The target is a lysozyme inhibitor LprI-like N-terminal domain-containing protein from Deinococcus.

Target sequence: MQRMLRNFTAAVLVAAGMTAGGTAQAQNNCNTPGNSFEDVYCLSKVFVKADDDLNVAYQKLLKRLSPRAQATLRRTQRAWVSARNTDCTATDSKMGDIIYIGCAVDRTTARTNFLNDRYRECISSGCQPAKLNE

Starting nanobody, numbered sequentially along its chain: QVQLQESGGGLVEAGGSLRLSCLGSGLTVSFIDIGWFRQAPGKEREFVASISNSGSSTNYADSVKGRFTISRDNAKNTVYLQMSSLKPEDTAVYYCAGLRDNTGLVWGQGTQVTVSS

Backbone model:
């Protein structure tokens, strides 16, 4: 399951030659009249960027945490990745393995915001380890 | 596991022709829209052509209109891209893609097309 989203991400990166230039707002215009293939491919690039941003946010937060809090975050982040895979993919007898890219983008962006909130706490009033259990 | 398999790529002289095939190996192509993308070195992957699951609707990038034809043979579980009047600018890795309900793309592994001048 995690492999499916990771394989999709890797294929898009290699195929698209993705650059780090886009923002979430710049990508939001994935509406090409008369061409759903271009729209979905555009969203795939948005997902690659969103997943990169998630990984950056995760690593930044880890560096601010005590060893015990790091262990908690590693565990809950692995669980979250697994849940994203479960919720945003399906296997269909006729279509094969399907990735619902809009689902993946939305979930990944929300988690990045969550991790950034925890980071901002760490650099201001202090880390909130109890919140890492989400 | 590969669900779409491209074949038919190779080296061809400018002005020549090639037919690419996209075989469904883990899915039934008659239930999905099939498209072709291509990626030249150092460039983003770009749309080339698509055909609806029924075969009644096709779409082409402006750069290939009149030279490329997409077609479907559901009995063979295969979609074809007939490429004619090939130019050096057509040199790329060509990827087959499947699309259902505007949700996500299933990609093949790609086949290299090289057009010599």
């Amino acid at each position: 399951m995690q492999r499916m989203l990771r394989n999709f991400t890797a294929a898009v990166l290699v195929a698209a030659g993705m650059t780090a230039g886009g923002t979430a707002q710049a990508q939001n215009n994935c509406n090409t009249p008369g061409n759903s293939f271009e729209d979905v491919y555009c969203l795939s690039k948005v997902f690659v960027k969103a997943d990169d941003d998630l990984n950056v946010a995760y690593q930044k937060l880890l560096k601010r945490l005590s060893p015990r809090a790091q262990a908690t975050l590693r565990r809950t982040q692995r669980a979250w990745v697994s849940a994203r895979n479960t919720d945003c993919t399906a296997t269909d007898s006729k279509m094969g393995d399907i990735i619902y890219i809009g689902c993946a983008v939305d979930r990944t962006t929300a988690r990045t915001n969550f991790l950034n909130d925890r980071y901002r706490e760490c650099i201001s009033s202090g880390c909130q380890p109890a919140k890492l259990n989400e | 596991q590969v669900q779409l398999q491209e074949s038919g790529g190779g080296l061809v002289e400018a002005g020549g022709s090639l037919r690419l095939s996209c075989l469904g190996s883990g899915l039934t192509v008659s239930f999905i829209d099939i498209g072709w993308f291509r990626q030249a070195p150092g460039k983003e992957r770009e749309f080339v052509a698509s055909i609806s699951n029924s075969g009644s609707s096709t779409n082409y990038a402006d750069s290939v209109k009149g030279r490329f034809t997409i077609s479907r043979d559901n009995a063979k579980n295969t979609v074809y891209l007939q490429m004619s009047s090939l130019k050096p600018e057509d040199t790329a890795v060509y990827y087959c893609a499947g699309l259902r309900d505007n949700t996500g793309l299933v990609w093949g592994q790609g086949t290299q097309v090289t057009v010599s001048s």

Every structure here is modelled, and every verdict on binding is a prediction drawn from those models rather than a measurement.

Would I32→Y, in CDR1, be expected to compromise the nanobody's hold on the target? Unlikely; the predicted hold stays about the same. Isoleucine rests against target M95, whereas tyrosine makes a hydrogen bond to that residue's backbone. Meanwhile, binder Q3 loses its hydrogen bond to the backbone of target D97, so gain and loss may cancel. The starting sequence remains the working design.

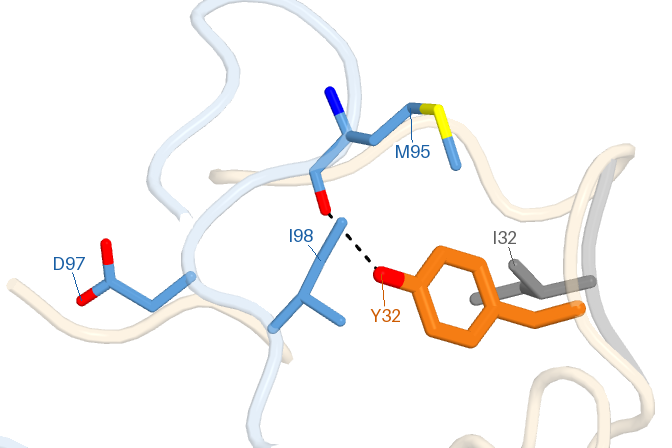
I32→Y near target M95, D97 and I98, with the old side chain gray, the new one orange and target residues blue. These views use one predicted model apiece and draw its polar contacts as dashes; the text goes by what most predictions agree on, which may be fewer bonds.

Would N102→G, in CDR3, disrupt modelled binding? No, it is predicted to enhance binding. Asparagine only grazes target S36 and V40, while glycine lies lightly against target I99, Y100 and I101, and binder Q3 gains a hydrogen bond to the backbone of target M95. Glycine allows backbone shapes that other residues resist, which may help the loop settle along this stretch. The mutation enters the working design.

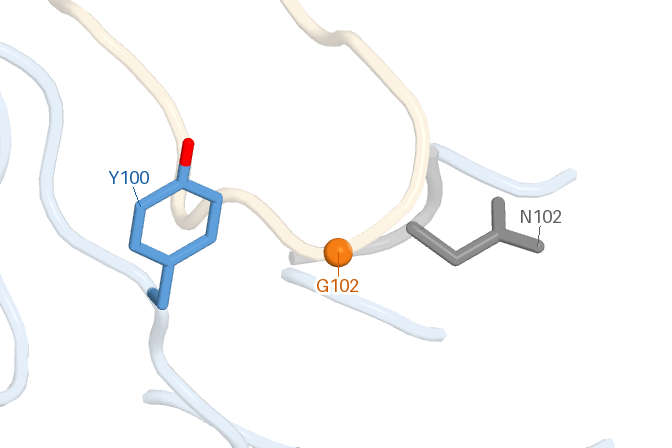
N102→G near target Y100, with the old binder laid onto the new pose.

Is the nanobody predicted to bind better with L27→E + F31→H + I32→L? No, far worse. In the working design, these CDR1 residues cover a target loop, with L27 and I32 against target M95 and F31 against target K94. The mutant cannot be placed reliably on the target. Putting a charge beside a greasy methionine is a plausible cause, but the three mutations cannot be judged separately, and none is kept.

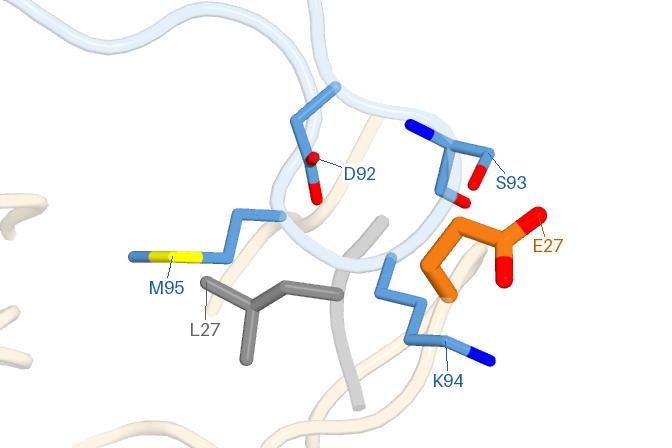
L27→E near target D92, S93, K94 and M95, with the mutant laid onto the earlier pose.

Is computed binding diminished in the T28→K + I34→L + G102→Q mutant? Yes, greatly diminished. Beforehand, T28 in CDR1 leans on target K94 and shares a backbone hydrogen bond with it, binder I34 skims target F37, and binder G102 skims target I99 through I101. Afterward, no trustworthy bound arrangement emerges. Giving up the flexible glycine may contribute, though either CDR1 mutation could also be responsible. The working design stands.

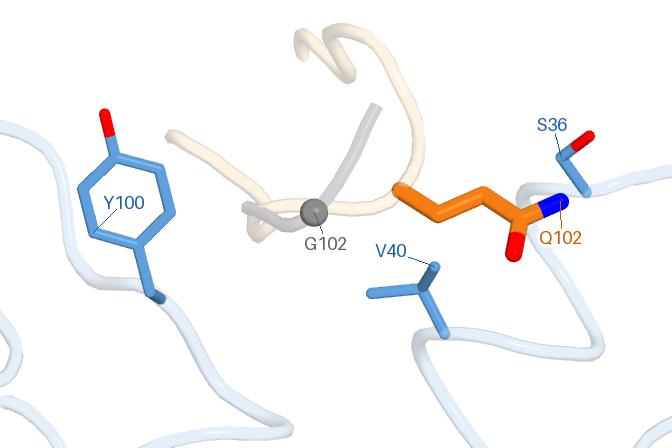
G102→Q near target S36, V40 and Y100, with the mutant overlaid on the earlier pose.

Is G104→W, in CDR3, likely to make the modelled nanobody stickier toward the target? No, its predicted grip is about unchanged. Glycine's backbone hydrogen bond with target I99 gives way to tryptophan packing against target F8 and I99. The framework gains contacts with target A15 and A16, but binder Q3 loses its bond to target M95 and binder T103 leaves target I98. The trade appears even, and glycine stays.

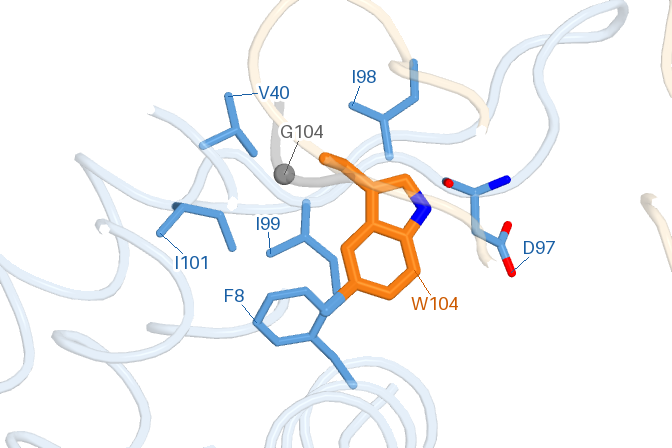
G104→W among target F8, V40, D97, I98, I99 and I101.

Suppose someone claims that T28→V + G35→N + R100→N is a better predicted binder than the working design. Agree or disagree? Disagree; it is computed to bind far worse. The original T28 bonds with target K94, G35 in CDR1 lies at the edge of target F37, and R100 in CDR3 presses on target M95. With no dependable model of the mutant complex, crowding by asparagine at binder position 35 is only one possible explanation. All three mutations are dropped.

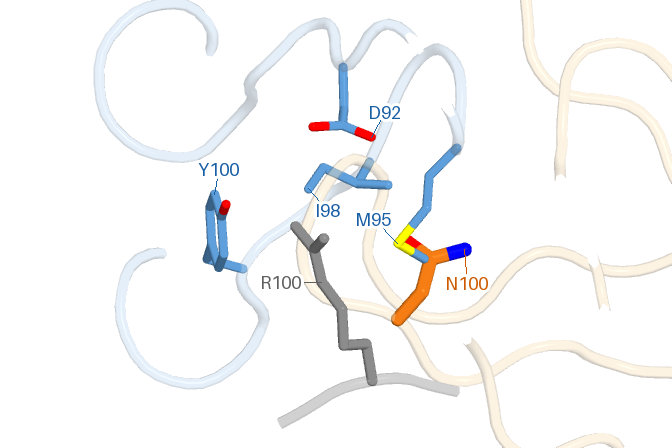
R100→N near target D92, M95, I98 and Y100, with the mutant placed on the earlier pose.

Would F31→E be expected to loosen the nanobody's hold? Unlikely; the modelled hold is much the same. Glutamate lies against target K94 just as phenylalanine does, and binder V106 picks up a contact with target M95. Opposite charges might suggest a salt bridge with the lysine, but none appears. This CDR1 position seems not to need an aromatic ring, although the mutation brings no advantage and is left out.

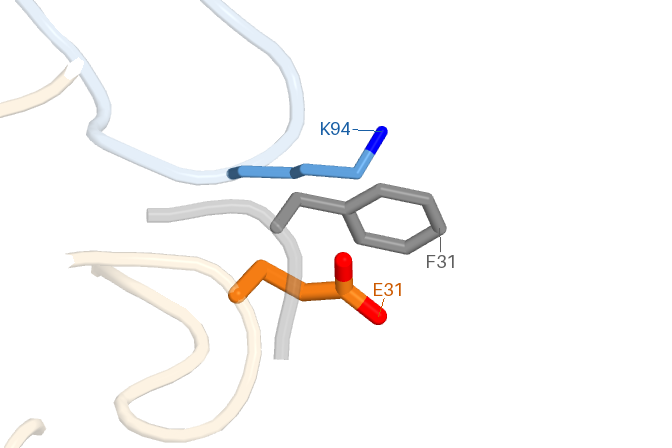
F31→E beside target K94.

Would G26→V + L27→T + I34→V, all in CDR1, disrupt computed binding? Yes, predicted binding weakens. Threonine keeps leucine's contact with target M95 and adds a hydrogen bond to its backbone, but binder Q3 loses its own bond there. The new V26 only brushes target G96, and V34 touches target F37 as faintly as isoleucine does. A smaller, more polar residue may cover the methionine less well, though that effect is not isolated. The mutant is set aside.

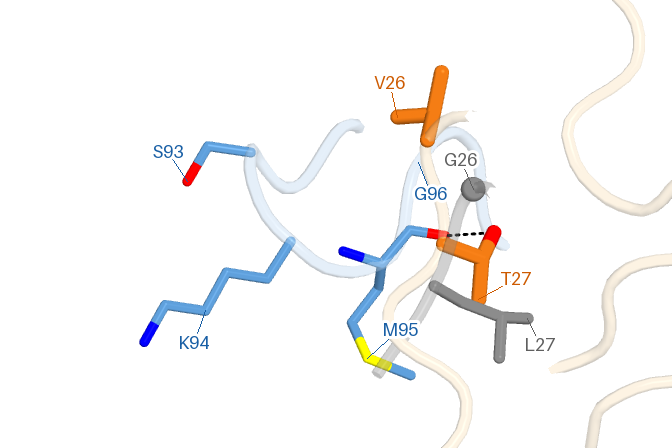
L27→T and G26→V along target S93, K94, M95 and G96.

Does the modelled nanobody bind better with R100→M + G102→M + T103→M? No, it is predicted to bind far worse. In the working design, binder R100 meets target M95, G102 runs lightly along target I99 through I101, and T103 rests on target I98. The mutant has no credible position on the target. Together the methionines remove a charge, a flexible residue and a hydroxyl group, which may unsettle CDR3. None is carried forward.

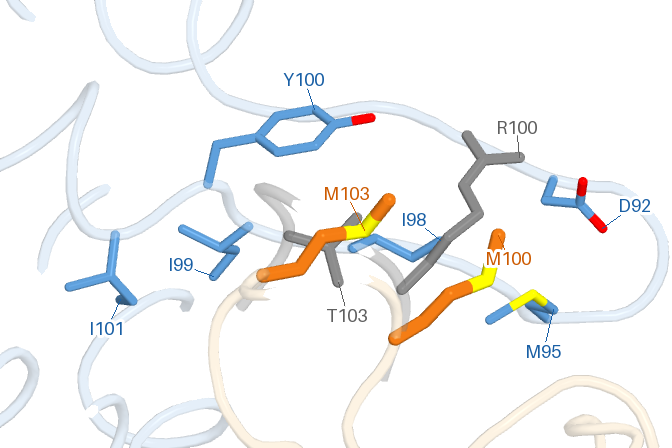
T103→M and R100→M near target D92, M95 and I98 through I101.

Is predicted binding diminished in the G104→A mutant? No, it is predicted to be enhanced. Alanine preserves glycine's backbone hydrogen bond with target I99 and adds packing against the same residue, while framework E44 gains contact with target Y41. Tryptophan also packs here but sacrifices the bond, so a methyl group seems small enough to add nonpolar contact without parting the backbones. A104 joins G102 in the working design.

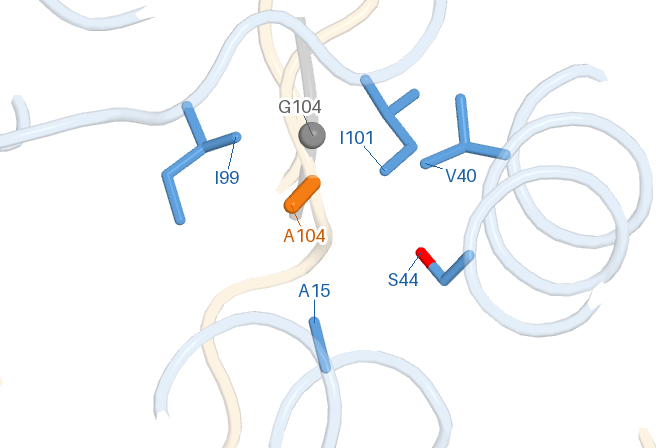
G104→A among target A15, V40, S44, I99 and I101.

Is R100→I expected to make the nanobody stickier? No, far less sticky in the prediction. Isoleucine retains arginine's contact with target M95 and also reaches target I98, while binder R45 replaces E44 against target Y41. However, binder A104 loses its backbone hydrogen bond with target I99. A side chain that branches close to the backbone may distort CDR3, costing more than the extra packing returns. Arginine stays.

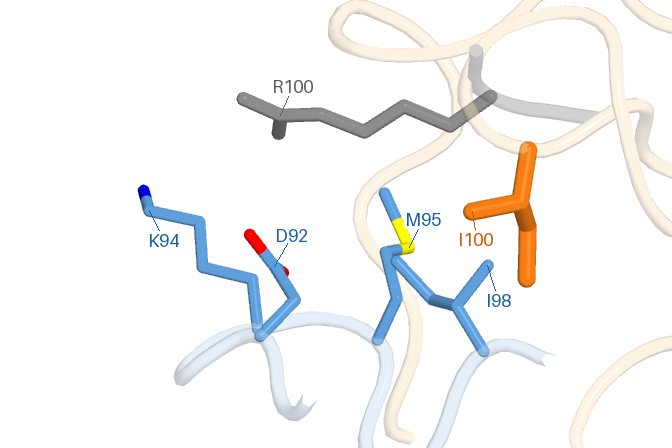
R100→I near target D92, K94, M95 and I98.

Would you agree that A97→L, at the base of CDR3, gives a better predicted binder than the working design? You should disagree; it is modelled as far worse. Leucine touches target F37 as alanine does, but binder L105 loses its packing against target F37, V40 and Y41. The larger residue probably wedges apart a snug hydrophobic cluster. New hydrogen bonds from binder R45 and N59 to the target backbone do not make up the difference, and alanine is retained.

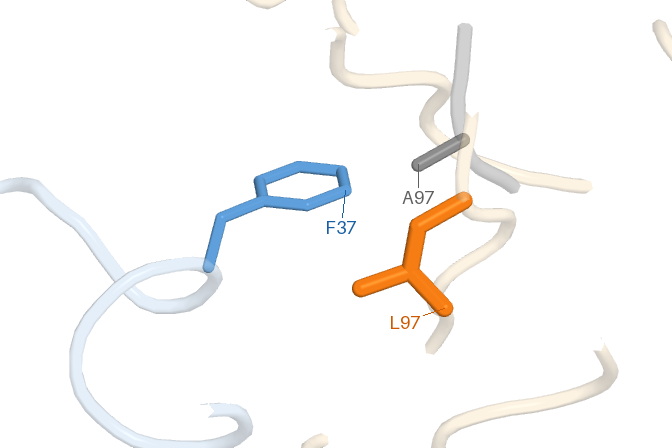
A97→L beside target F37.

Would F31→V + I32→Y + I34→M compromise the modelled hold on the target? Unlikely; the hold is predicted to tighten. Binder position 31 gives up target K94 and just brushes M95. Tyrosine keeps isoleucine's packing against target M95 and adds a hydrogen bond to its backbone. Position 34 still only grazes target F37, and framework Q39 gains contact with target A15. Because I32→Y alone makes little difference in the starting design, tyrosine cannot take sole credit. All three mutations enter the working design.

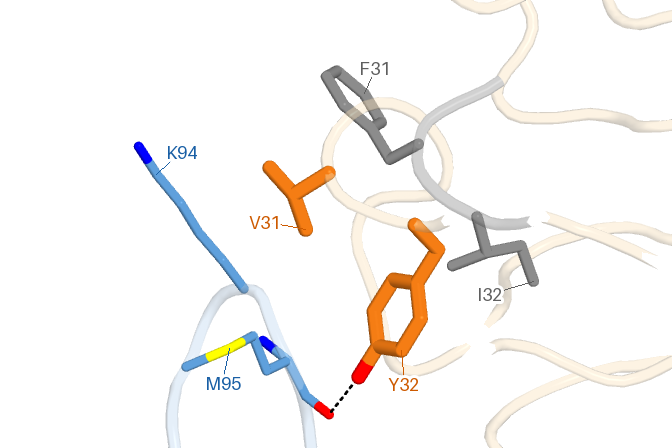
I32→Y and F31→V beside target K94 and M95.

Would G98→I, in CDR3, disrupt predicted binding? Yes, computed binding is severely disrupted. Glycine has only a glancing contact with target F37, yet its replacement leaves no convincing model of the complex. Its binder neighbors A97 and L99 both lie against that ring, so there may be no room for isoleucine, or the loop may need glycine's backbone freedom. The working design keeps G98.

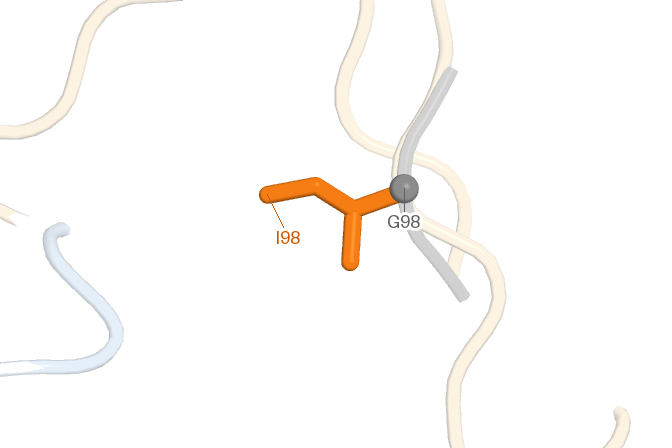
G98→I, with the mutant laid onto the earlier pose and no target residue near enough to draw.

Is the nanobody computed to bind better with L27→D? No, far worse. Leucine sits against target M95, whereas aspartate contacts target K94 instead. Binder T28 loses its backbone bond with that lysine, and binder Q3 comes away from target G96 and D97. A new salt bridge from binder R100 to target D92 does not rescue the mutant. Leucine probably anchors CDR1 on the methionine, which would also fit the mutants carrying glutamate or threonine here, and it stays.

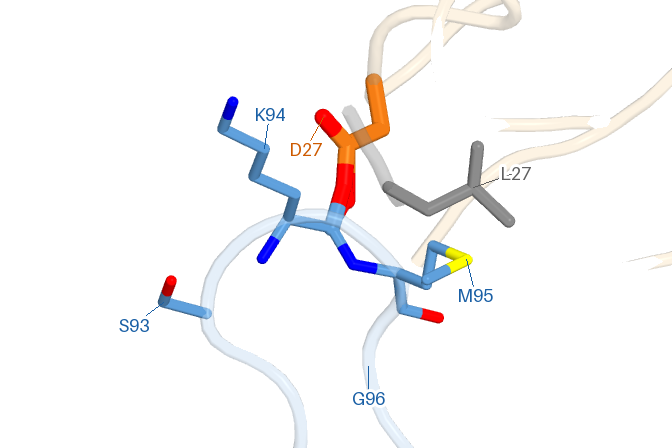
L27→D along target S93, K94, M95 and G96.

Is modelled binding diminished with G26→S + L27→P + A104→V? Yes, the prediction falls sharply. Before the mutations, binder G26 skims target G96, L27 covers target M95, and A104 nestles against target F8 and I99 while bonding to the latter's backbone. The mutant's placement is too uncertain to read contacts from. Proline could bend CDR1 and valine could strain the CDR3 backbone pairing, but neither is tested alone. The working design is unchanged.

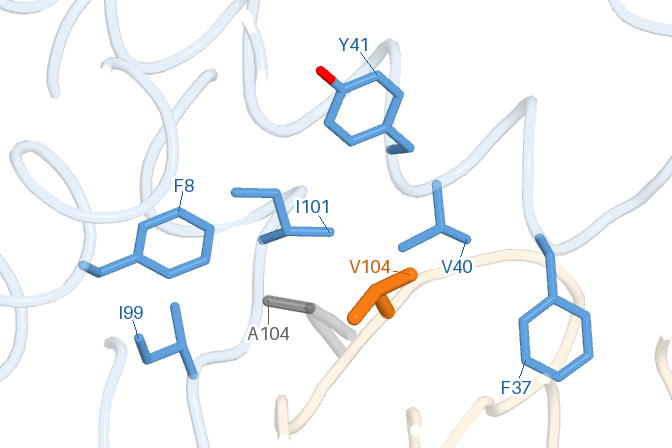
A104→V among target F8, F37, V40, Y41, I99 and I101, with the mutant overlaid on the earlier pose.

Is V106→H, at the end of CDR3, predicted to make the nanobody stickier? No, it is expected to be far less sticky. Valine makes only faint contact with target D97, and histidine finds no consistent partner. The nanobody shifts on the target, and binder G102 loses a backbone hydrogen bond with target I101. Valine may support the loop's shape, since its direct contact hardly explains so large a loss. The mutation is discarded.

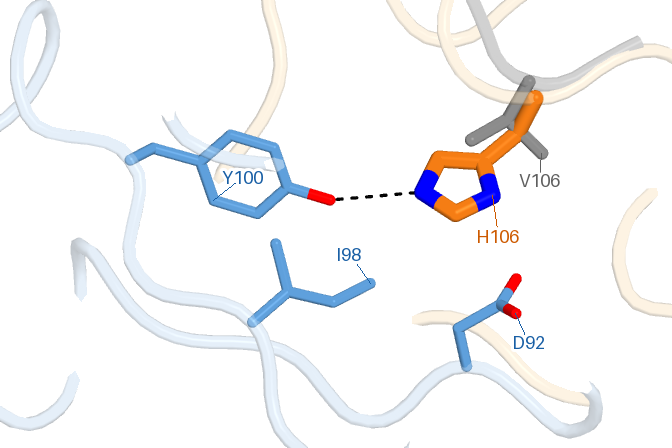
V106→H near target D92, I98 and Y100, with the old binder laid onto the new pose.

The best design overall carries F31→V + I32→Y + I34→M + N102→G + G104→A. It is predicted to bind far better than the starting nanobody, with moderate confidence in its modelled interface.

Final sequence: QVQLQESGGGLVEAGGSLRLSCLGSGLTVSVYDMGWFRQAPGKEREFVASISNSGSSTNYADSVKGRFTISRDNAKNTVYLQMSSLKPEDTAVYYCAGLRDGTALVWGQGTQVTVSS

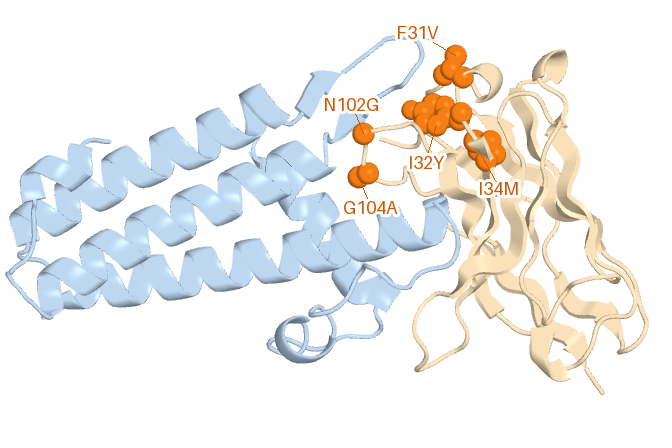
The whole final complex, with the target pale blue, the binder pale orange and side chains that differ from the start as orange spheres.

Against this target, the predictions favor a close hydrophobic fit around the helix bearing F37, V40 and Y41. The binder supplies it through A97, L99 and L105 in CDR3 and its own framework F37, F47 and W107, with E44 forming a salt bridge to target K45. Binder positions 97 and 98 do best small, as alanine and glycine.

Along target I99 to I101, the models favor backbone pairing with CDR3, supported by glycine at binder position 102 and alanine at 104. Around target K94 and M95, they favor nonpolar L27, the backbone bond from T28 and the long side chain of R100 on the binder. Its Y32 fares well together with V31 and M34, and position 31 accepts quite different side chains.

The predictions argue against bulk at binder positions 97 and 98, a negative charge at 27, isoleucine at 100 and histidine at 106. They favor added contacts that leave the existing hydrophobic packing and backbone pairing intact.